Designing a minibinder against Haloplanus CheD

The binder covers a surface made mostly of loops, with small contributions from strand and helix. Glycines and serines leave the backbone accessible there, alongside hydrophobic and charged side chains. This surface belongs to CheD, a probable chemoreceptor glutamine deamidase from Haloplanus.

Target sequence: MKTYGGTSASGRTRKRVGIADFAVTADGAVLATSGLGSCLGIGLRDGRAGVAGLIHVMLPTAPEDPPNVAKYADTGIDAVLDAMCAEGASPDRVRAKLVGGSAMFEFDSQDEPIGERNVAVTRATLDRLGIPVDAEDVGGNSGRSIRFHGDTGDLRIKSAGTERRI

Starting binder, 74 residues: RLTILSKKLYERNGDLYVVVEAQDENGDPHYLLFEIDSENDVESNSFGGSPSAQFESEEELEDFLEDNEFVEIA

Here is the predicted structure of the unmutated complex.
């Protein structure tokens, strides 16, 4: 059992996912991450196997031989999926939810905002892997934190003093 | 339409970051995290596009910095 934080209201374990990192649960833990600006939180789940993963990606496309594959959408999603399959997930049952990718407060932008690029590469990667996106809360102007429930697949989003569920 | 109030440098896993405290037109605070290439980017306000992370309270920022093991360097 992998545990990193406190217990949720339901008594389930909460595991914190840092930036450029991921976690997987096969026992219904709540996977949490915060500080989603242009970064993207990607929740993956095989509901039949009871396996879920959460990754906090920072950048869209990895360089050659990246020192940390989890930092990038294109390499990080593969890494989370592999870890989920090692816990019993089947790739053809995995479904995704996406949160983040905001583009507010551009200081020195001459290119497509990083948040938009993160979403675009994530969609392309998930499409390549055959993983449908069930729900998303992407773009916009606010920072977000999320809790992804391994037992139900609910993803709760806290932003600007409000909370919602997808 | 942000007014920058302060900038603080952090390091994490060999990468450099700046946290910008700013105030919007309504006087509301925003805390913005940027990955930067060098300390010179701070002086010139040469931040790369959108902030990687953003928060509307200092408590959320401080929890995030601690949880992710950022180390203040200036």
């Amino acid at each position: 059992m992998k545990t990193y934080g406190g217990t949720s209201a339901s008594g389930r374990t909460r595991k914190r996912v840092g930036i450029a990192d991921f976690a997987v649960t096969a026992d219904g833990a709540v996977l949490a991450t915060s500080g989603l600006g242009s970064c993207l939180g990607i929740g993956l789940r095989d509901g039949r196997a009871g396996v879920a993963g959460l990754i906090h990606v920072m950048l869209p496309t990895a360089p050659e031989d990246p020192p940390n594959v989890a930092k990038y959408a294109d390499t990080g999603i593969d890494a989370v999926l592999d870890a989920m399959c090692a816990e019993g997930a089947s790739p053809d049952r995995v479904r995704a939810k996406l949160v983040g990718g905001s583009a507010m407060f551009e200081f020195d932008s001459q290119d497509e905002p990083i948040g938009e690029r993160n979403v675009a590469v994530t969609r392309a990667t998930l499409d390549r892997l055959g993983i449908p996106v069930d729900a998303e809360d992407v773009g916009g102007n606010s920072g977000r934190s999320i809790r992804f429930h391994g037992d139900t697949g609910d993803l709760r989003i806290k932003s600007a003093g409000t909370e919602r569920r997808i | 339409r942000l007014t920058i109030l302060s900038k603080k440098l952090y390091e994490r896993n060999g990468d450099l970051y700046v946290v910008v405290e700013a105030q919007d037109e309504n006087g509301d605070p925003h805390y913005l995290l940027f990955e930067i290439d060098s300390e010179n980017d701070v002086e010139s306000n040469s931040f790369g596009g959108s902030p990687s992370a953003q928060f509307e309270s200092e408590e959320e920022l401080e929890d995030f910095l601690e949880d992710n093991e950022f180390v203040e360097i200036a």

All structures and binding changes here come from computational prediction, and none is measured. Each mutant is made from the parent sequence, meaning the best binder so far, and is compared with it.

Mutant 1. Problem: Binder Ala53, in the fourth strand, rests against target Gly35. What does A53K do? Solution: It is predicted to be severely damaging, and the parent stays. No reliable binding pose emerges. A long, charged side chain probably suits this close approach to the target backbone poorly.

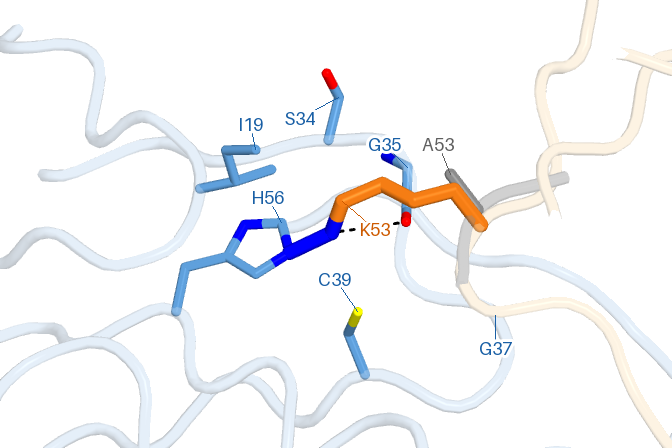
A53K beside target Ile19, Gly35 and His56, with the old side chain gray, the new one orange and target residues blue, as in every close-up. The close-ups each come from a single predicted structure, whose polar contacts are dashed; the text counts only contacts that most of the models share.

Mutant 2. Problem: Binder Gln54, in the same strand, lies against target Gly37, Phe105, Ser142 and Gly143, and hydrogen bonds to Ser102 and the Asn141 backbone. How does Q54I fare? Solution: It comes out ahead in the prediction and becomes the parent sequence. Ile54 keeps the packing with Gly37, Phe105 and Gly143 but loses the hydrogen bonds, while binder Leu32 leaves target Phe107. A nonpolar, strand-favoring side chain seems worth more here than those bonds.

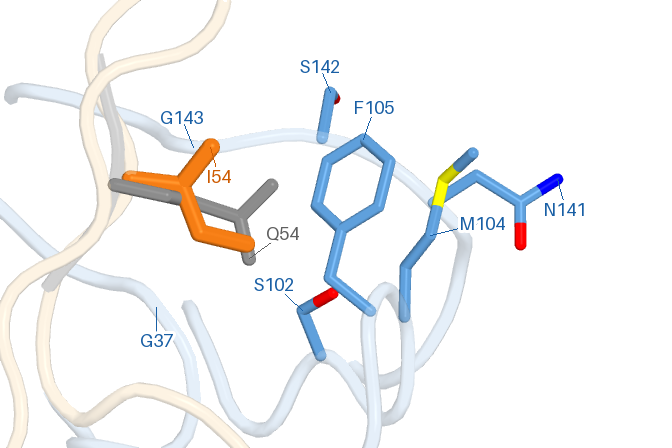
Q54I among target Gly37, Ser102, Phe105, Asn141 and Gly143.

Mutant 3. Problem: Binder Ile4, in the first strand, contacts target Phe107. Binder Ala53 meets target Gly35, and Asn68, in the binder's second helix, hydrogen bonds to the target's Ile19 backbone. What follows from I4P, A53Y and N68I together? Solution: Computed binding goes down sharply, and the mutant is dropped. It has no dependable pose. Proline may disturb the strand, tyrosine may crowd the target, and isoleucine cannot make the side-chain hydrogen bond, but these effects cannot be separated.

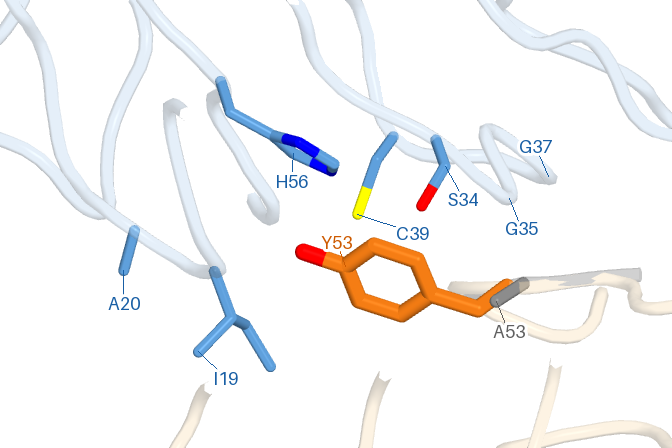
A53Y near target Ile19, Gly35, Cys39 and His56.

Mutant 4. Problem: In a binder loop, Ser46 grazes target Asp108 and Ser50 hydrogen bonds to target Glu106. Binder Ile54 sits against target Gly37, Phe105 and Gly143. What happens with S46V, S50A and I54K? Solution: This is a far poorer predicted binder, so the parent stays. The model cannot place it with confidence. Burying a charge at position 54 is a plausible cause, though either loop mutation could contribute.

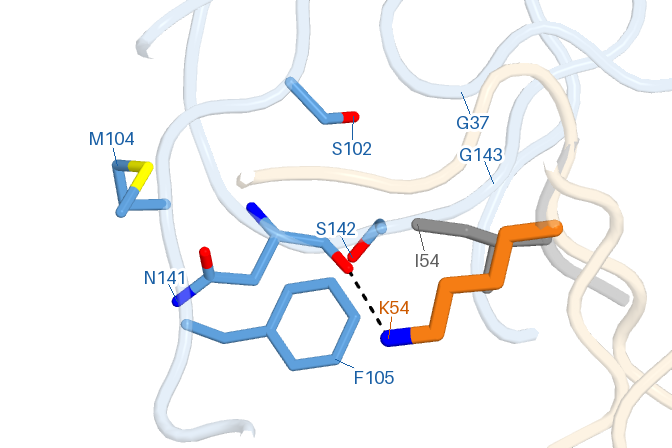
I54K with target Gly37, Phe105, Ser142 and Gly143.

Mutant 5. Problem: Binder Ser52, in the fourth strand, makes backbone hydrogen bonds with the backbone of target Gly37, Ser38 and Cys39. What is the effect of S52K? Solution: It is computed to be unfavorable and is not kept. The backbone bonds survive, and lysine adds packing against target Cys39, Met58 and Leu59. Placing a charge among these largely nonpolar neighbors may cost more than the packing returns.

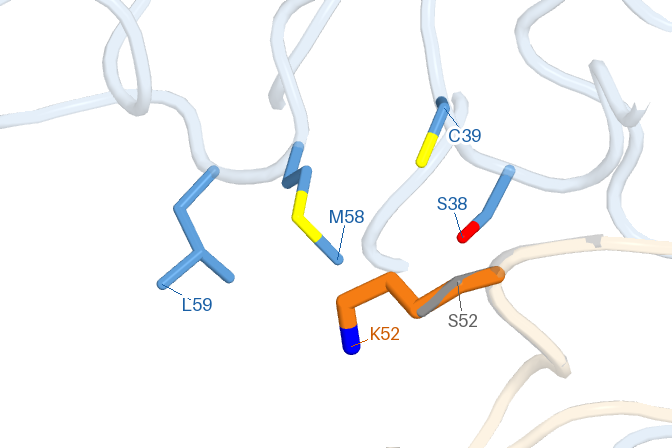
S52K beside target Ser38, Cys39, Met58 and Leu59.

Mutant 6. Problem: Binder Ile4 leans on target Phe107. How does I4T compare? Solution: It is predicted to be tolerated, with no real gain, so Ile4 stays. Threonine hardly reaches the ring, which suggests that this contact contributes little.

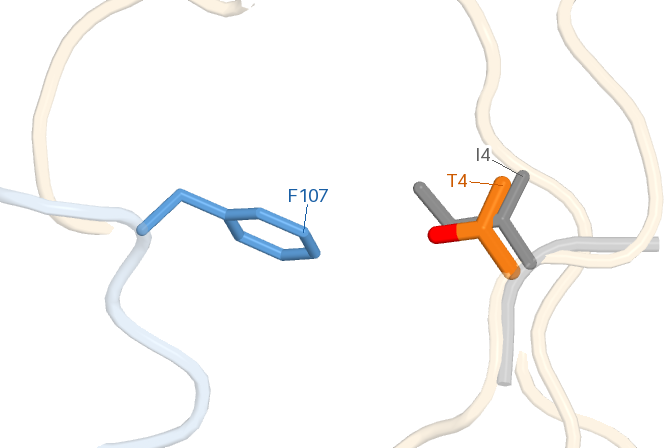
I4T and target Phe107.

Mutant 7. Problem: Binder Tyr17, in the second strand, touches target Ile19. Binder Glu35, in the third, forms a salt bridge with target Lys71, and binder Ala53 meets target Gly35. What do Y17M, E35L and A53Y do together? Solution: They come out behind in the prediction and are discarded. Met17 and Leu35 make no lasting target contact, while Tyr53 spreads across target Ile19, Gly35, Cys39 and His56. Binder Ile54 trades target Phe105 for Met104 and gains a backbone bond to Gly35, and the binder loop at 49–50 loses its hydrogen bonds to target Glu106 and Phe107. The missing salt bridge or the bulk at 53 could each be responsible.

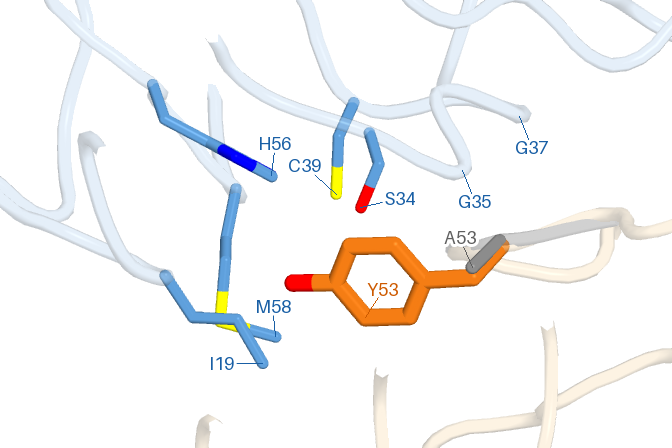
A53Y among target Ile19, Gly35, Cys39 and His56.

Mutant 8. Problem: Binder Glu35 pairs with target Lys71. What does E35P do on its own? Solution: Computed binding goes down, and glutamate is retained. Proline touches target Met58 but cannot form the salt bridge. Both replacements at 35 appear in poorer predicted binders, suggesting that the charge pair matters, although proline may also distort the strand.

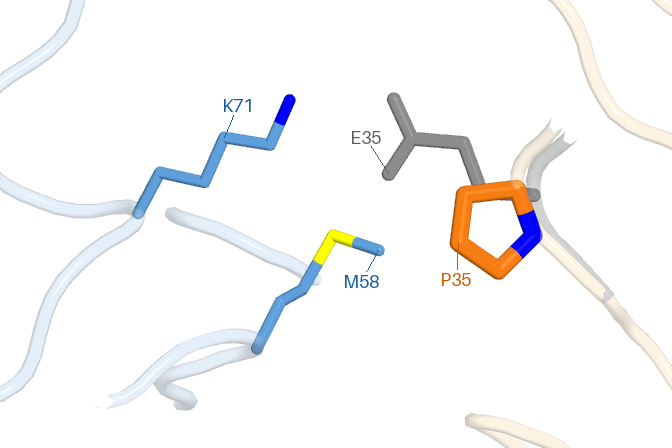
E35P with target Met58 and Lys71.

Mutant 9. Problem: Binder Ala53 lies against target Gly35. How does A53S fare? Solution: It is predicted to be advantageous and joins Q54I in the parent sequence. Serine keeps the packing and adds a hydrogen bond to the Gly35 backbone. Unlike lysine or tyrosine, it probably supplies a polar group while remaining small enough to fit comfortably.

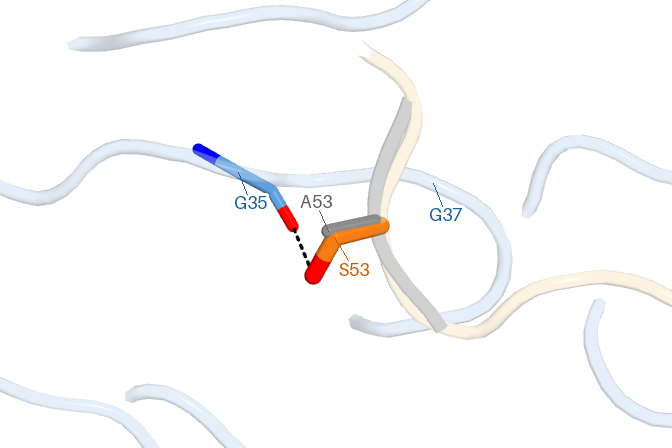
A53S beside target Gly35 and Gly37.

Mutant 10. Problem: Binder Phe64, in the second helix, covers target Ile19, Ser34 and Gly35. What happens with F64Y? Solution: It falls far behind in the prediction, and Phe64 stays. Tyrosine touches the same residues, so the contacts do not explain the drop. The added hydroxyl may be costly to bury.

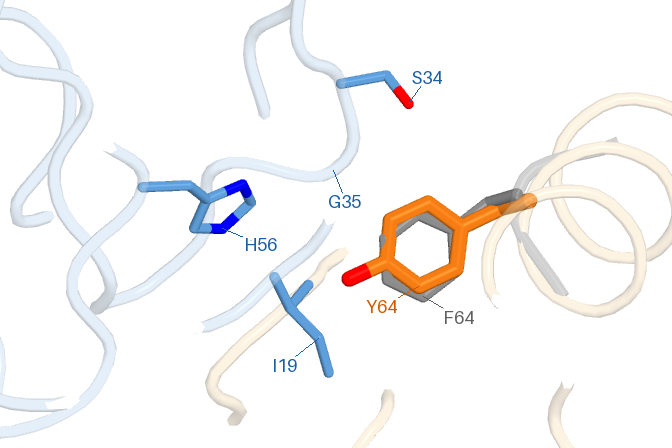
F64Y near target Ile19, Ser34, Gly35 and His56.

Mutant 11. Problem: In the current parent, binder Ser50 only brushes target Ser38, Ser102 to Met104, Glu106, Pro113 and Ile114. What is the effect of S50D? Solution: Computed binding is essentially unchanged, and the mutation is not adopted. Asp50 settles against target Ala103. Binder Leu32, Pro51 and Ile54 pick up target Met104, while binder His30 and Leu32 lose target Phe105 and binder Gly49 loses its backbone bond to target Phe107. This target loop seems to accept alternative arrangements.

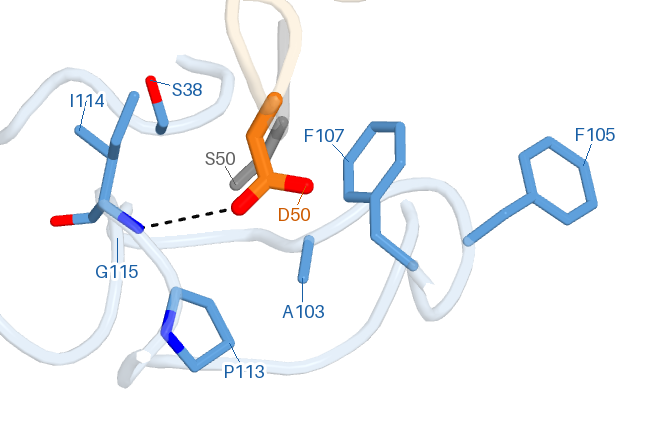
S50D with target Ser38, Ala103, Phe105 and Pro113.

Mutant 12. Problem: Binder Phe55, in the fourth strand, rests on target Gly35. How does F55Y compare? Solution: It is computed to be strongly unfavorable, so the parent stays. Tyrosine packs against and hydrogen bonds to target Ser34 and Gly35, but binder Phe64 loses contact with both. The new bonds apparently fail to make up for displacing the neighboring ring.

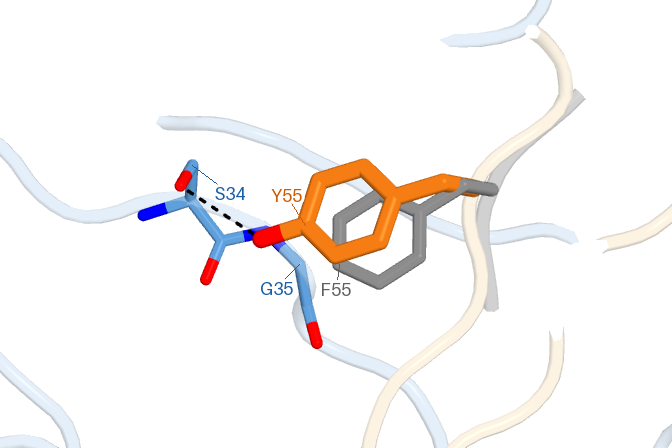
F55Y beside target Ser34 and Gly35.

Mutant 13. Problem: Binder Ser44, in the first helix, has no consistent target contact. What does S44T do? Solution: It is neutral in the prediction and is not carried forward. Binder Leu32 regains target Phe107, but threonine itself stays clear of the target, which probably explains the lack of effect.

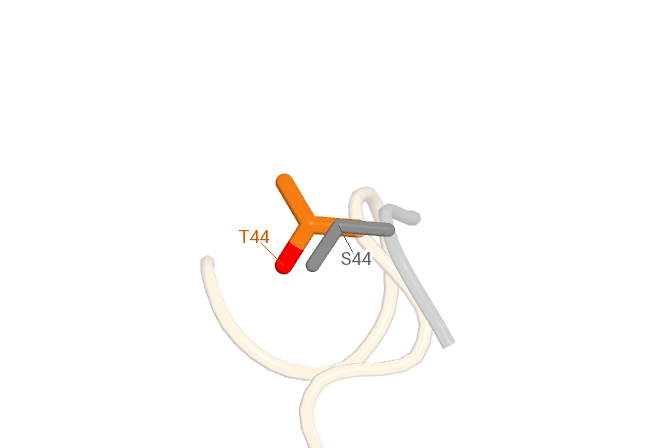
S44T, with no target residue near enough to be drawn.

Mutant 14. Problem: Binder Tyr17 touches target Ile19, and binder Leu32, in the third strand, touches target Phe105. Asp67, in the binder's second helix, packs against target Arg16 and forms a salt bridge with it. What follows from Y17F, L32F and D67F? Solution: The mutant is a better predicted binder and becomes the parent sequence. Phe17 contacts target Met58, Phe32 meets target Met104 and Phe107, and Phe67 lies on target Arg16 and Gly18. Binder Asp63 takes over the salt bridge to Arg16, and binder Arg1 forms one with target Glu106. Binder Ile54 gains target Ser142, while binder Leu2 and His30 lose target Phe105 and binder Ile4 loses target Phe107. Aromatic packing with the charge pairing preserved may explain the gain, but no single mutation can be credited.

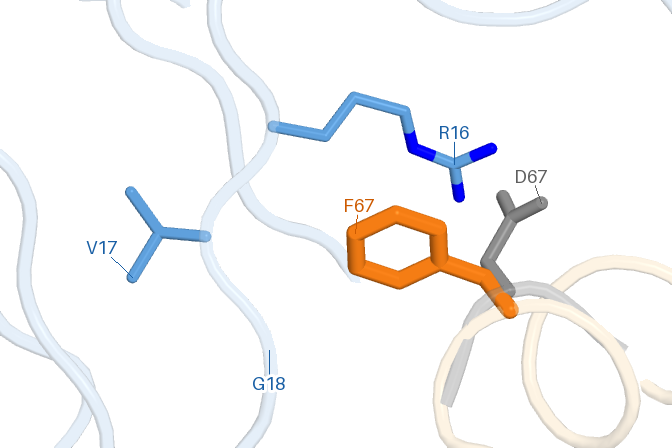
D67F with target Arg16, Val17 and Gly18.

Mutant 15. Problem: Binder Leu2, in the opening loop, contacts target Glu106 and Phe107. How does L2F fare? Solution: It is predicted to make little difference, so leucine stays. Phe2 holds no steady contact, while binder Phe32 gains target Phe105. Position 2 appears to be peripheral.

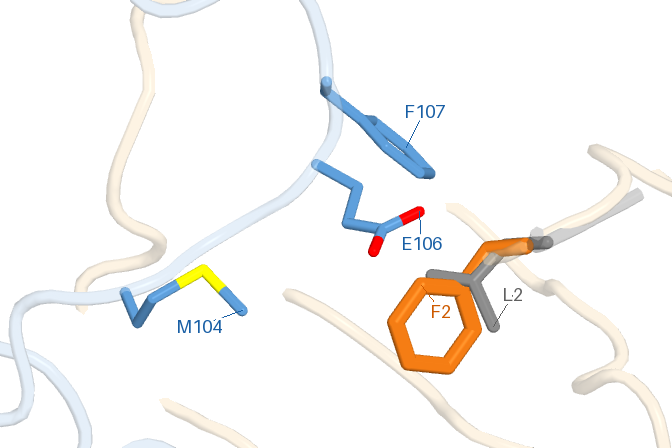
L2F near target Met104, Glu106 and Phe107.

Mutant 16. Problem: Binder Arg12, in the first strand, packs against target Ile19 and hydrogen bonds to its backbone. What happens with R12Q? Solution: It comes out level in the prediction and is not kept. Glutamine retains the packing without the hydrogen bond. Binder Asn68 gains packing on Ile19, and binder Arg1 loses its salt bridge to target Glu106. Neither lost interaction seems essential.

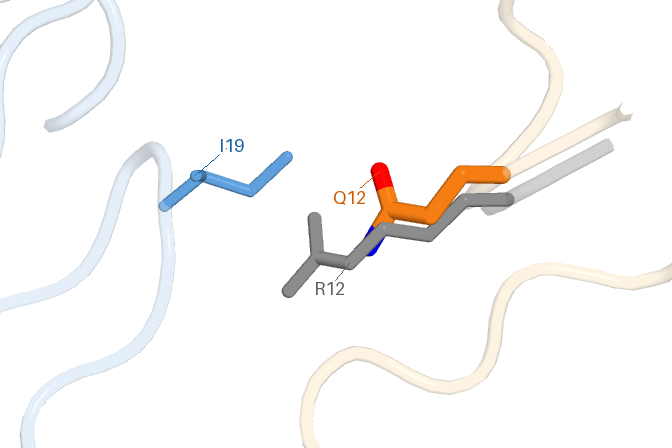
R12Q and target Ile19.

The best design overall is mutant 14, carrying Y17F, L32F, A53S, Q54I and D67F. It is a far better predicted binder than the start, and its interface is modelled with confidence.

Final binder: RLTILSKKLYERNGDLFVVVEAQDENGDPHYFLFEIDSENDVESNSFGGSPSSIFESEEELEDFLEFNEFVEIA

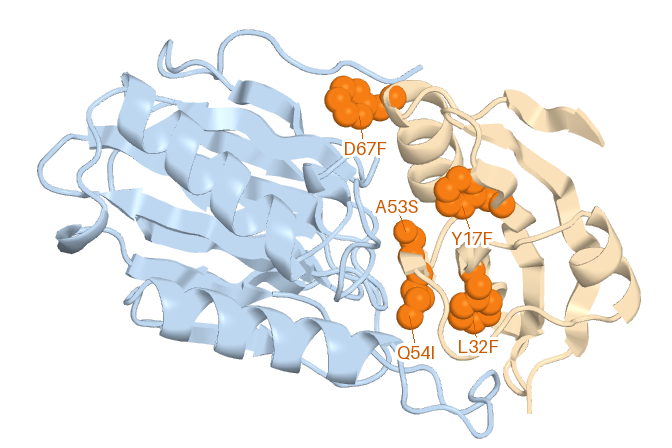
The final complex, with the target pale blue, the binder pale orange and side chains that differ from the start as orange spheres.

The predictions favor a binder that fits closely along the target loop from Ser34 to Cys39. Binder Pro51 and Ser52 hydrogen bond to its backbone. Position 53 does best with a small hydrogen bond donor facing target Gly35, and position 54 with a branched, nonpolar side chain against target Gly37, Ser142 and Gly143. Phenylalanine is preferred at binder positions 55 and 64, over target Gly35.

Around this core, the predictions favor an acidic residue at binder position 35 for target Lys71 and, as a group, phenylalanines at 17, 32 and 67 for target Met58, Met104, Phe107 and Arg16. Binder positions 2, 4, 12, 44 and 50 each tolerate a substitution without predicted gain. The changes to avoid are lysine at 52 or 53, tyrosine at 55 or 64, and proline at 35. Tyrosine at 53 and lysine at 54 are also suspect, although they are tested only alongside other mutations.